# Mutating a nanobody against a barstar domain protein

A lone aspartate interrupts a run of isoleucines and leucines on one strand of the target, a barstar (barnase inhibitor) domain-containing protein from Bacteroidota. The starting nanobody lay across this strand and its neighbors. All structures here were modeled, so every change in binding is a prediction, not a measurement.

Target sequence: MWSDSLYYLNIFHDEELSVHHNTTELIDFLKTIPELKQTGNFTFSNSSQFSIAIDLILLYTRHLNSWNDNDTDQSKTNLIAIVCTKDNLENFERLKRIFIKIAAFVNWKLEDEHTDDGIENYIIWSPG

Starting nanobody: QVQLVESGGGLVQAGGSLRLSCAASGFTFPPTRMWWYRQAPGKEREWVAAIRVIDDETWYADSVKGRFTISRDNAKNTVYLQMNSLKPEDTAVYYCNVFILNRTVGRKHYWGQGTQVTVSA

Here is the predicted structure of the unmutated complex.
């Protein structure tokens, strides 16, 4: 269920998920982002210094909508999936700055699965 | 099967207190984050408080900061919302939410049925 209170965002190169990044290098980069804290082997959440909830996971999968074949190669990441809180425009701009930094690092696009006004698979940002 | 059951709502005078409970059961994977949300008539559902399961760190919406406290009981898989200094603007249906993030289930939210809180002037 898409929620009036949550953003569902994705960072990936293409809809076929044909491009991957090295997982360890990506994790090392994510650790440099002060708004994030690693919470598991492939997961990050917001740090204590950041008041907006973020939950982020690194995946290697064949399908955006089905994660039933992830974990086939843990050294590769082709999808970064994010859930974060909606509250106001100022906070959404803060969230976008964080996620664009990540998208730029991997040279991939940032997508909103379902915008507030009903646009599906909206590209917030693309490299280039 | 995941079940979330809220309790503790009711009618209270402004300035009073209530304690909400949410009993959670049926999880195959541990929760990542547990939440209280609320929805007043004619308004969008808004988050109120959150607790992160791995370290019990908490966050609050500005409108309730200093008045509400989220907590949980690890052994009972229960999350609580202590609401003090209640105002008429706190009147809403309060929902428990459990979020699970992992490579197997993806991004899954589970919602309770809600419990009504009514604060009279």
């Amino acid at each position: 269920m898409w929620s009036d209170s949550l953003y569902y965002l994705n960072i990936f190169h293409d809809e076929e998920l044909s491009v991957h990044h090295n997982t360890t290098e990506l994790i090392d980069f994510l650790k440099t982002i002060p708004e994030l804290k690693q919470t598991g082997n492939f997961t990050f959440s917001n740090s204590s210094q950041f008041s907006i909830a973020i939950d982020l996971i690194l995946l290697y999968t064949r399908h955006l909508n089905s994660w039933n074949d992830n974990d086939t190669d843990q050294s590769k990441t082709n999808l970064i999936a994010i859930v974060c809180t909606k509250d106001n425009l100022e906070n959404f701009e803060r969230l976008k700055r964080i996620f664009i930094k990540i998208a730029a690092f991997v040279n991939w696009k940032l997508e909103d699965e379902h915008t507030d006004d009903g646009i599906e698979n909206y590209i917030i940002w693309s490299p280039g | 099967q995941v079940q979330l059951v809220e309790s503790g709502g009711g009618l209270v005078q402004a300035g009073g207190s209530l304690r909400l409970s949410c009993a959670a059961s049926g999880f195959t994977f541990p929760p990542t984050r547990m939440w209280w949300y609320r929805q007043a008539p004619g308004k969008e559902r808004e988050w109120v408080a959150a607790i992160r399961v791995i370290d019990d760190e908490t966050w609050y919406a500005d409108s309730v900061k200093g008045r509400f406290t989220i907590s949980r009981d690890n052994a009972k898989n229960t999350v609580y919302l202590q609401m003090n200094s209640l105002k008429p603007e706190d009147t809403a249906v309060y929902y428990c939410n459990v979020f699970i993030l992992n490579r197997t289930v993806g991004r899954k939210h589970y919602w309770g049925q809600g419990t009504q809180v009514t604060v009279s002037a």

Residues are numbered sequentially along each chain, not by an antibody scheme. That aspartate, target Asp55, formed a salt bridge with nanobody Arg33 in CDR1. CDR2 faced target Lys37, Thr39 and the stretch from Ser45 to Ser51, while CDR3 spread over target Leu6, Ile57, Trp67 and Val83. Each design added nanobody mutations to the parent, the best sequence up to that point, and was compared with it.

## 1. R52Y+H109E

With R52Y+H109E, predicted affinity fell, and the starting nanobody remained the parent. In CDR2, Arg52 had sat near the like charge of target Lys37 while hydrogen bonding to the backbone of Asn46. Tyrosine removed that charge and bonded to target Thr39 and Ser45, but gave up the backbone bond. In CDR3, Glu109 rested on target Leu6 as histidine had. Either mutation could have been responsible.

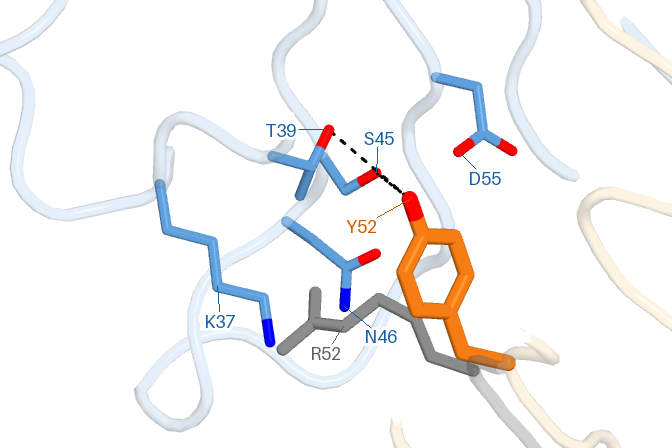
R52Y beside target Lys37, Thr39, Ser45 and Asn46, with the old side chain in gray, the new one in orange and target residues in blue. The close-ups each come from a single predicted structure, whose polar contacts are dashed; the text goes by what most predictions agree on, which may be fewer bonds.

## 2. F99L+H109M

Predicted affinity rose with F99L+H109M, which became the parent. Both CDR3 positions kept their partners: Leu99 lay against target Asp55 and Val83, and Met109 against Leu6. Framework residues Tyr37 and Trp111 gained contacts with target Ser5. Aliphatic side chains may have fitted this largely hydrophobic patch better than rings, though the two effects could not be separated.

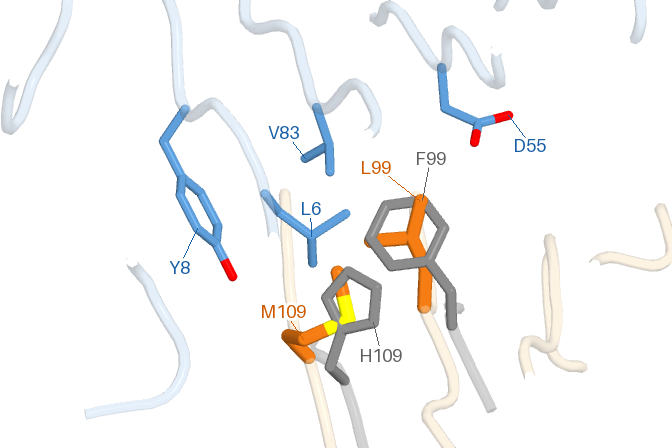
F99L and H109M with target Leu6, Tyr8, Asp55 and Val83.

## 3. R52P+W59Y

R52P+W59Y, both in CDR2, lowered predicted affinity and was dropped. Pro52 made no lasting contact, losing arginine's hold on target Ser45 and the Asn46 backbone. Tyr59 preserved tryptophan's packing on target Ser51 and added a hydrogen bond to Asn46, apparently too little to compensate.

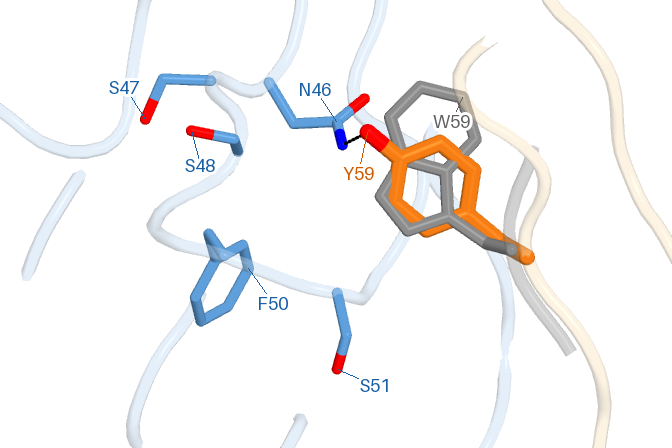
W59Y with target Asn46, Ser48, Phe50 and Ser51.

## 4. I54V

I54V left predicted affinity about level, so the parent stayed. Valine met target Thr39 just as this CDR2 isoleucine had, suggesting that the extra methylene contributed little.

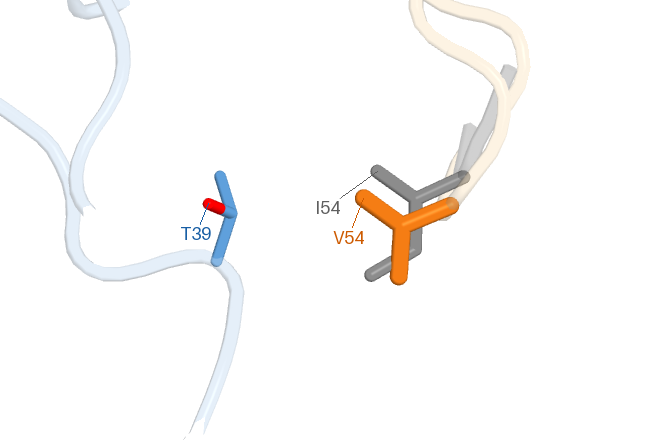
I54V next to target Thr39.

## 5. G106D

Predicted affinity fell sharply with G106D, and it was discarded. Gly106 in CDR3 had only grazed target Trp67, whereas aspartate hydrogen bonded to its backbone. That gain does not explain the result. The loop may have needed glycine's conformational freedom, or the carboxylate may have been costly to strip of water.

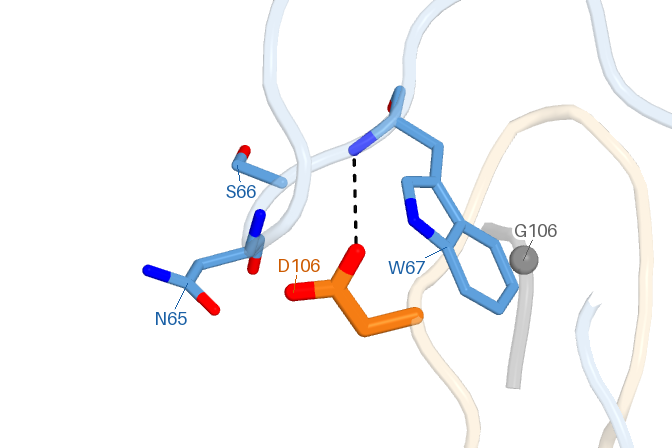
G106D near target Asn65, Ser66 and Trp67.

## 6. D55S

D55S caused a large fall in predicted affinity and was not kept. The nanobody's own Asp55, in CDR2, had formed a salt bridge with target Lys37, and the short, neutral serine found no stable partner. Nanobody Glu57 paired with the lysine instead, but this seems to have been a poor substitute.

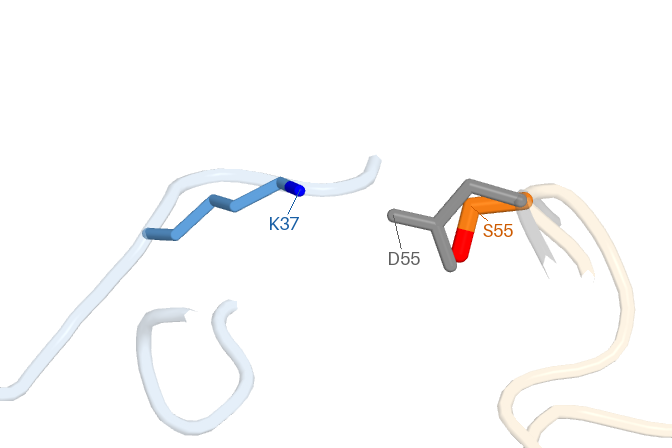
Nanobody D55S opposite target Lys37.

## 7. R103H+T104H

R103H+T104H made little difference to predicted affinity, and the parent was retained. In CDR3, Arg103 had lain against target Phe42 and Leu59 and bonded to the Leu58 backbone; histidine kept only the Leu59 contact. Position 104 remained at the fringe, near target Trp67. Nanobody Trp59 gained a bond to the target's Phe50 backbone. The arginine thus appeared replaceable.

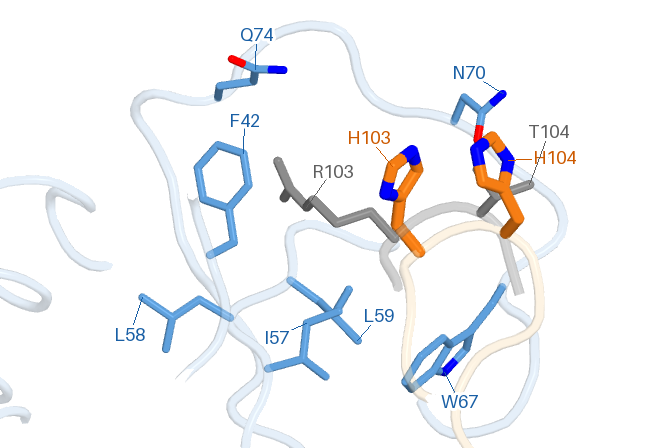
R103H and T104H with target Phe42, Leu58, Leu59 and Trp67.

## 8. D55E+N102L

For D55E+N102L, predicted affinity fell steeply, leaving the parent unchanged. No reliable bound arrangement emerged, so the new contacts are unknown. Glutamate kept the charge that had faced target Lys37 but lengthened its reach, while leucine replaced a CDR3 asparagine that had brushed target Ile57. Altered salt bridge geometry or a disturbed loop could each be the cause.

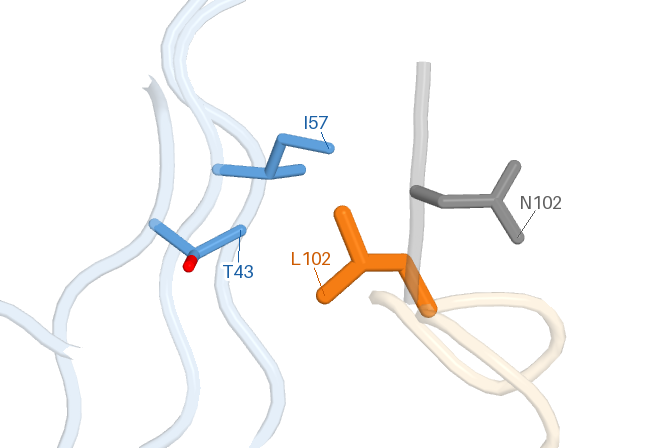
N102L laid onto the parent's pose, near target Thr43 and Ile57.

## 9. R103P

R103P raised predicted affinity and was carried forward. Proline gave up arginine's contact with target Phe42 and its bond to the Leu58 backbone, settling against Ile57, Leu59 and Asn70. Elsewhere, nanobody Thr32 reached target Asp55 and nanobody Leu101 reached target Trp67. The compact, nonpolar ring probably suited this hydrophobic surface, and may also have steadied CDR3.

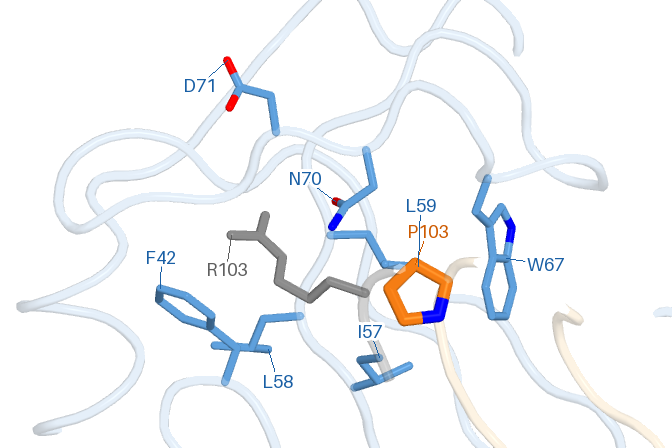
R103P among target Phe42, Ile57, Leu59 and Asn70.

## 10. W59L+P103F

Predicted affinity held roughly steady with W59L+P103F, which was not adopted. Leu59 in the nanobody lost tryptophan's contact with target Asn46 and its bond to the Phe50 backbone, but covered Ser51, Ile52 and Ala53. Phe103 stayed on target Leu59, trading Ile57 and Asn70 for Gln74. Both positions may accept other hydrophobic shapes, or a gain at one may have masked a loss at the other.

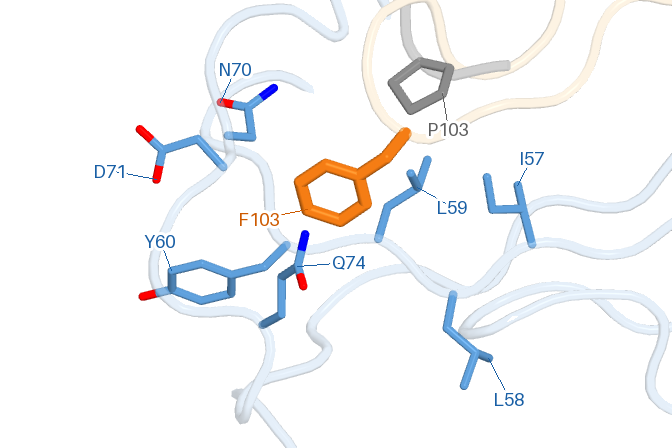
P103F with target Ile57, Leu59, Asn70 and Gln74.

## 11. K108R

After K108R, predicted affinity was essentially unchanged, and the parent stood. Neither lysine nor arginine at this CDR3 position engaged the target consistently, so the swap preserved the charge with little consequence.

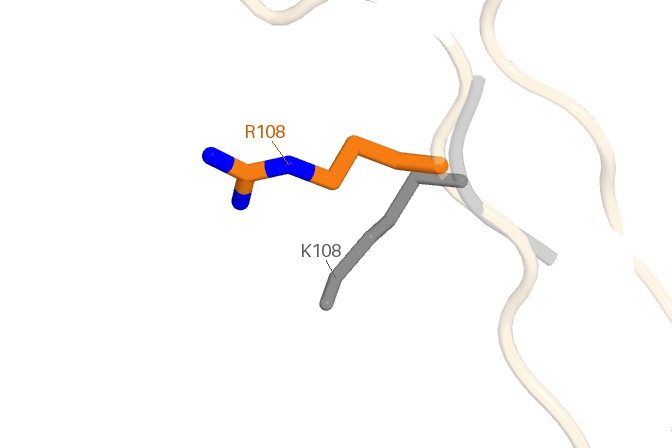
K108R, with no target residue close enough to be drawn.

## 12. T104I

T104I had no clear effect on predicted affinity and was set aside. Threonine and isoleucine both merely skimmed target Asn68. The added hydrophobic bulk presumably had little surface to bury at this edge of CDR3.

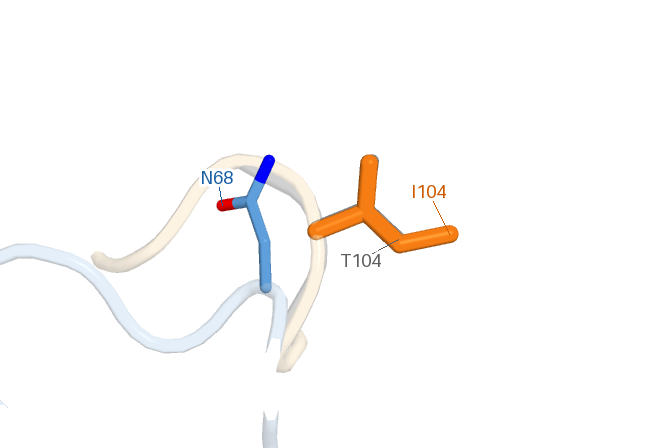
T104I near target Asn68.

## 13. L99F+P103R

L99F+P103R sent predicted affinity far down, and the parent was kept. Phe99 touched target Asp55 and Val83 as leucine had. Arg103 regained target Phe42 and the Leu58 backbone but lost Asn70. Nanobody Thr32 also left target Asp55, and Trp35 left target Leu6. Reversing proline's earlier gain probably explains part of the fall, and phenylalanine may have added to it.

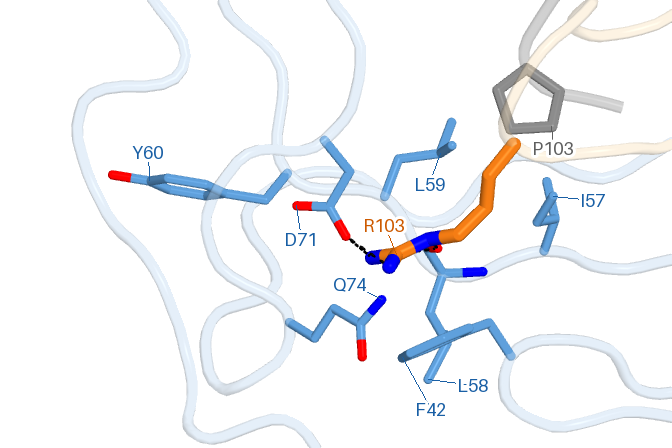
P103R with target Phe42, Ile57, Leu58 and Leu59.

## 14. T32M+R52Y

A large drop in predicted affinity followed T32M+R52Y, so neither mutation was retained. Met32 in CDR1 kept threonine's contact with target Asp55. Tyr52 bonded to target Thr39 but lost Ser45 and the Asn46 backbone, and nanobody Ile54 slipped off Thr39. Every replacement of Arg52 had now lost that backbone bond and fared worse, which suggests it mattered, although each came with a second mutation.

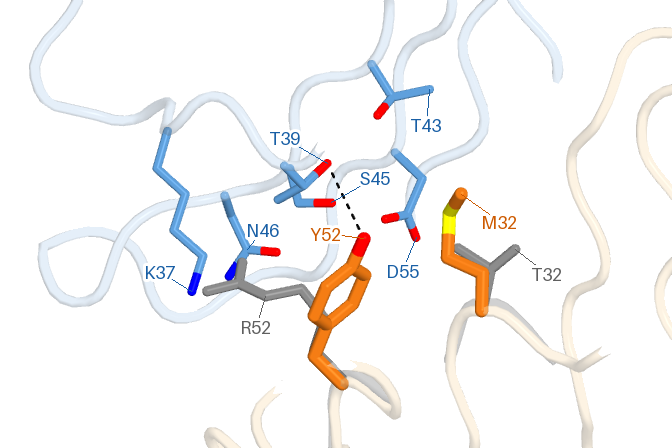
T32M and R52Y with target Thr39, Ser45, Asn46 and Asp55.

## 15. R33L+L101W

Predicted affinity fell heavily with R33L+L101W, and the design was rejected. Its placement on the target was too uncertain to read contacts from. In the parent, Arg33 had paired with target Asp55 and bonded to Asn46 and the Ile54 backbone, none of which a leucine side chain can do. Tryptophan might also have crowded the space that CDR3 Leu101 filled among target Asp55, Ile57 and Trp67.

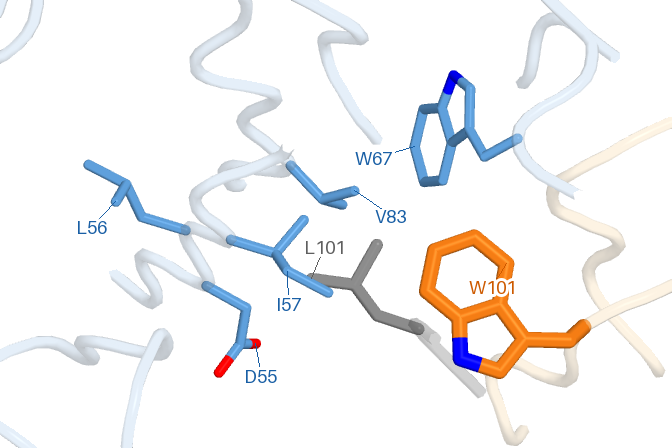
L101W laid onto the parent's pose, among target Asp55, Ile57, Trp67 and Val83.

## 16. R33S+M109H

R33S+M109H cut predicted affinity severely and was not taken further. Again the model gave no trustworthy complex. Serine lacks the length and charge that Arg33 had offered target Asp55. Histidine at 109 had been compatible with a bound pose in the starting design, resting on target Leu6, so losing the arginine is the likelier cause.

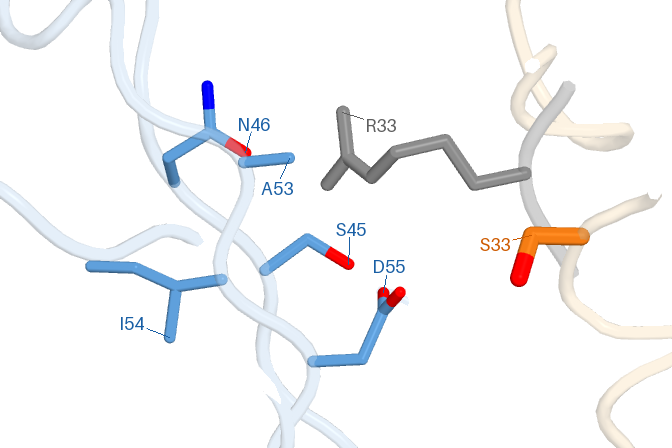
R33S with target Asn46, Ala53, Ile54 and Asp55.

## 17. K108R+M109N

With K108R+M109N, predicted affinity rose, making this the new parent. Asn109 kept methionine's contact with target Leu6 and added hydrogen bonds to Ser3 and Ser5, natural partners for a small amide. Arg108 now lay against target Met1, and nanobody Leu99 and Leu101 gained contacts with target Leu6 and Val83, respectively. Since K108R alone had been neutral, asparagine probably drove the gain, though arginine may have helped in this new setting.

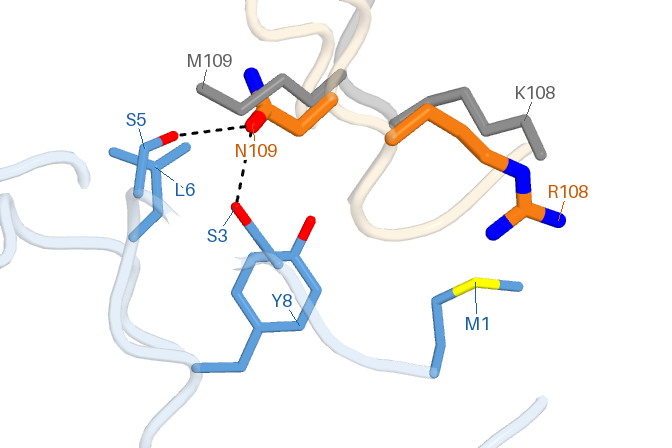
K108R and M109N with target Met1, Ser3, Ser5 and Leu6.

## 18. L99F+T104V

L99F+T104V reduced predicted affinity, so the parent stayed. Phe99 held on to target Leu6 and Val83 but lost Asp55, while nanobody Trp35 left target Leu6 and Leu101 left target Val83. Val104, like threonine, hardly reached target Asn68. Because position 104 had tolerated other changes, the larger ring at 99 is the more plausible cause, perhaps by displacing its neighbors.

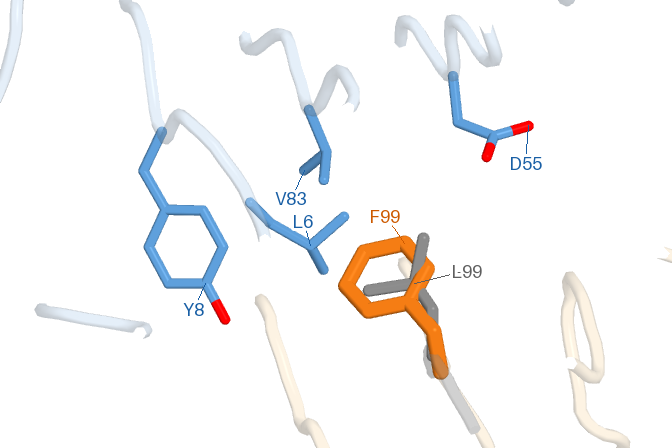
L99F with target Leu6, Tyr8, Asp55 and Val83.

## The resulting nanobody

Design 17 was the best overall, carrying F99L+R103P+K108R+M109N, all in CDR3. Its predicted affinity was far above that of the start, and its interface was modeled with confidence.

Final sequence: QVQLVESGGGLVQAGGSLRLSCAASGFTFPPTRMWWYRQAPGKEREWVAAIRVIDDETWYADSVKGRFTISRDNAKNTVYLQMNSLKPEDTAVYYCNVLILNPTVGRRNYWGQGTQVTVSA

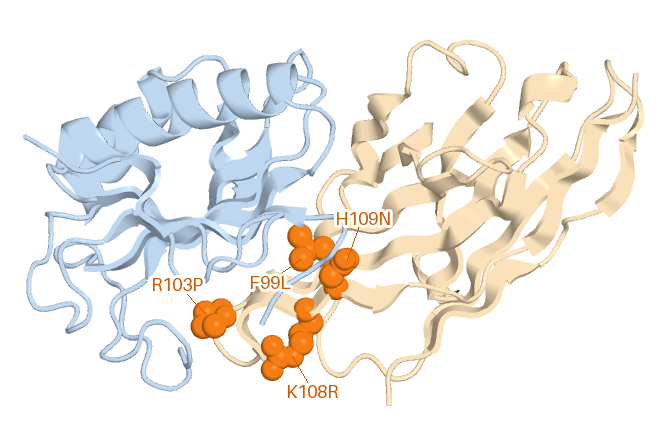
The final complex, with the target in pale blue, the nanobody in pale orange and side chains that differ from the start as orange spheres.

## What this target wants from a binder

The predictions favor keeping two charge pairs: nanobody Arg33 with target Asp55, and nanobody Asp55 with target Lys37. They also favor Arg52, which bonded to the target's Asn46 backbone despite the nearby lysine. Nanobody Arg107 bonded to target Asn10, Glu113 and the Leu9 and Ile82 backbones, but was never mutated, so its importance is inferred from contacts alone.

Over target Leu6, Ile57, Leu59 and Val83, the models favor compact hydrophobic side chains: leucine at nanobody positions 99 and 101, and proline at 103, where phenylalanine may also serve. At 109 they favor a small amide that can reach the target's N-terminal serines, with arginine beside it at 108. Positions 54 and 104 appeared tolerant.

The predictions argue against removing the charged anchors, placing aspartate at 106 or returning to phenylalanine at 99. A new hydrogen bond did not by itself make a design better; the predicted gains came when the anchors stayed in place and CDR3 fitted the surface around them.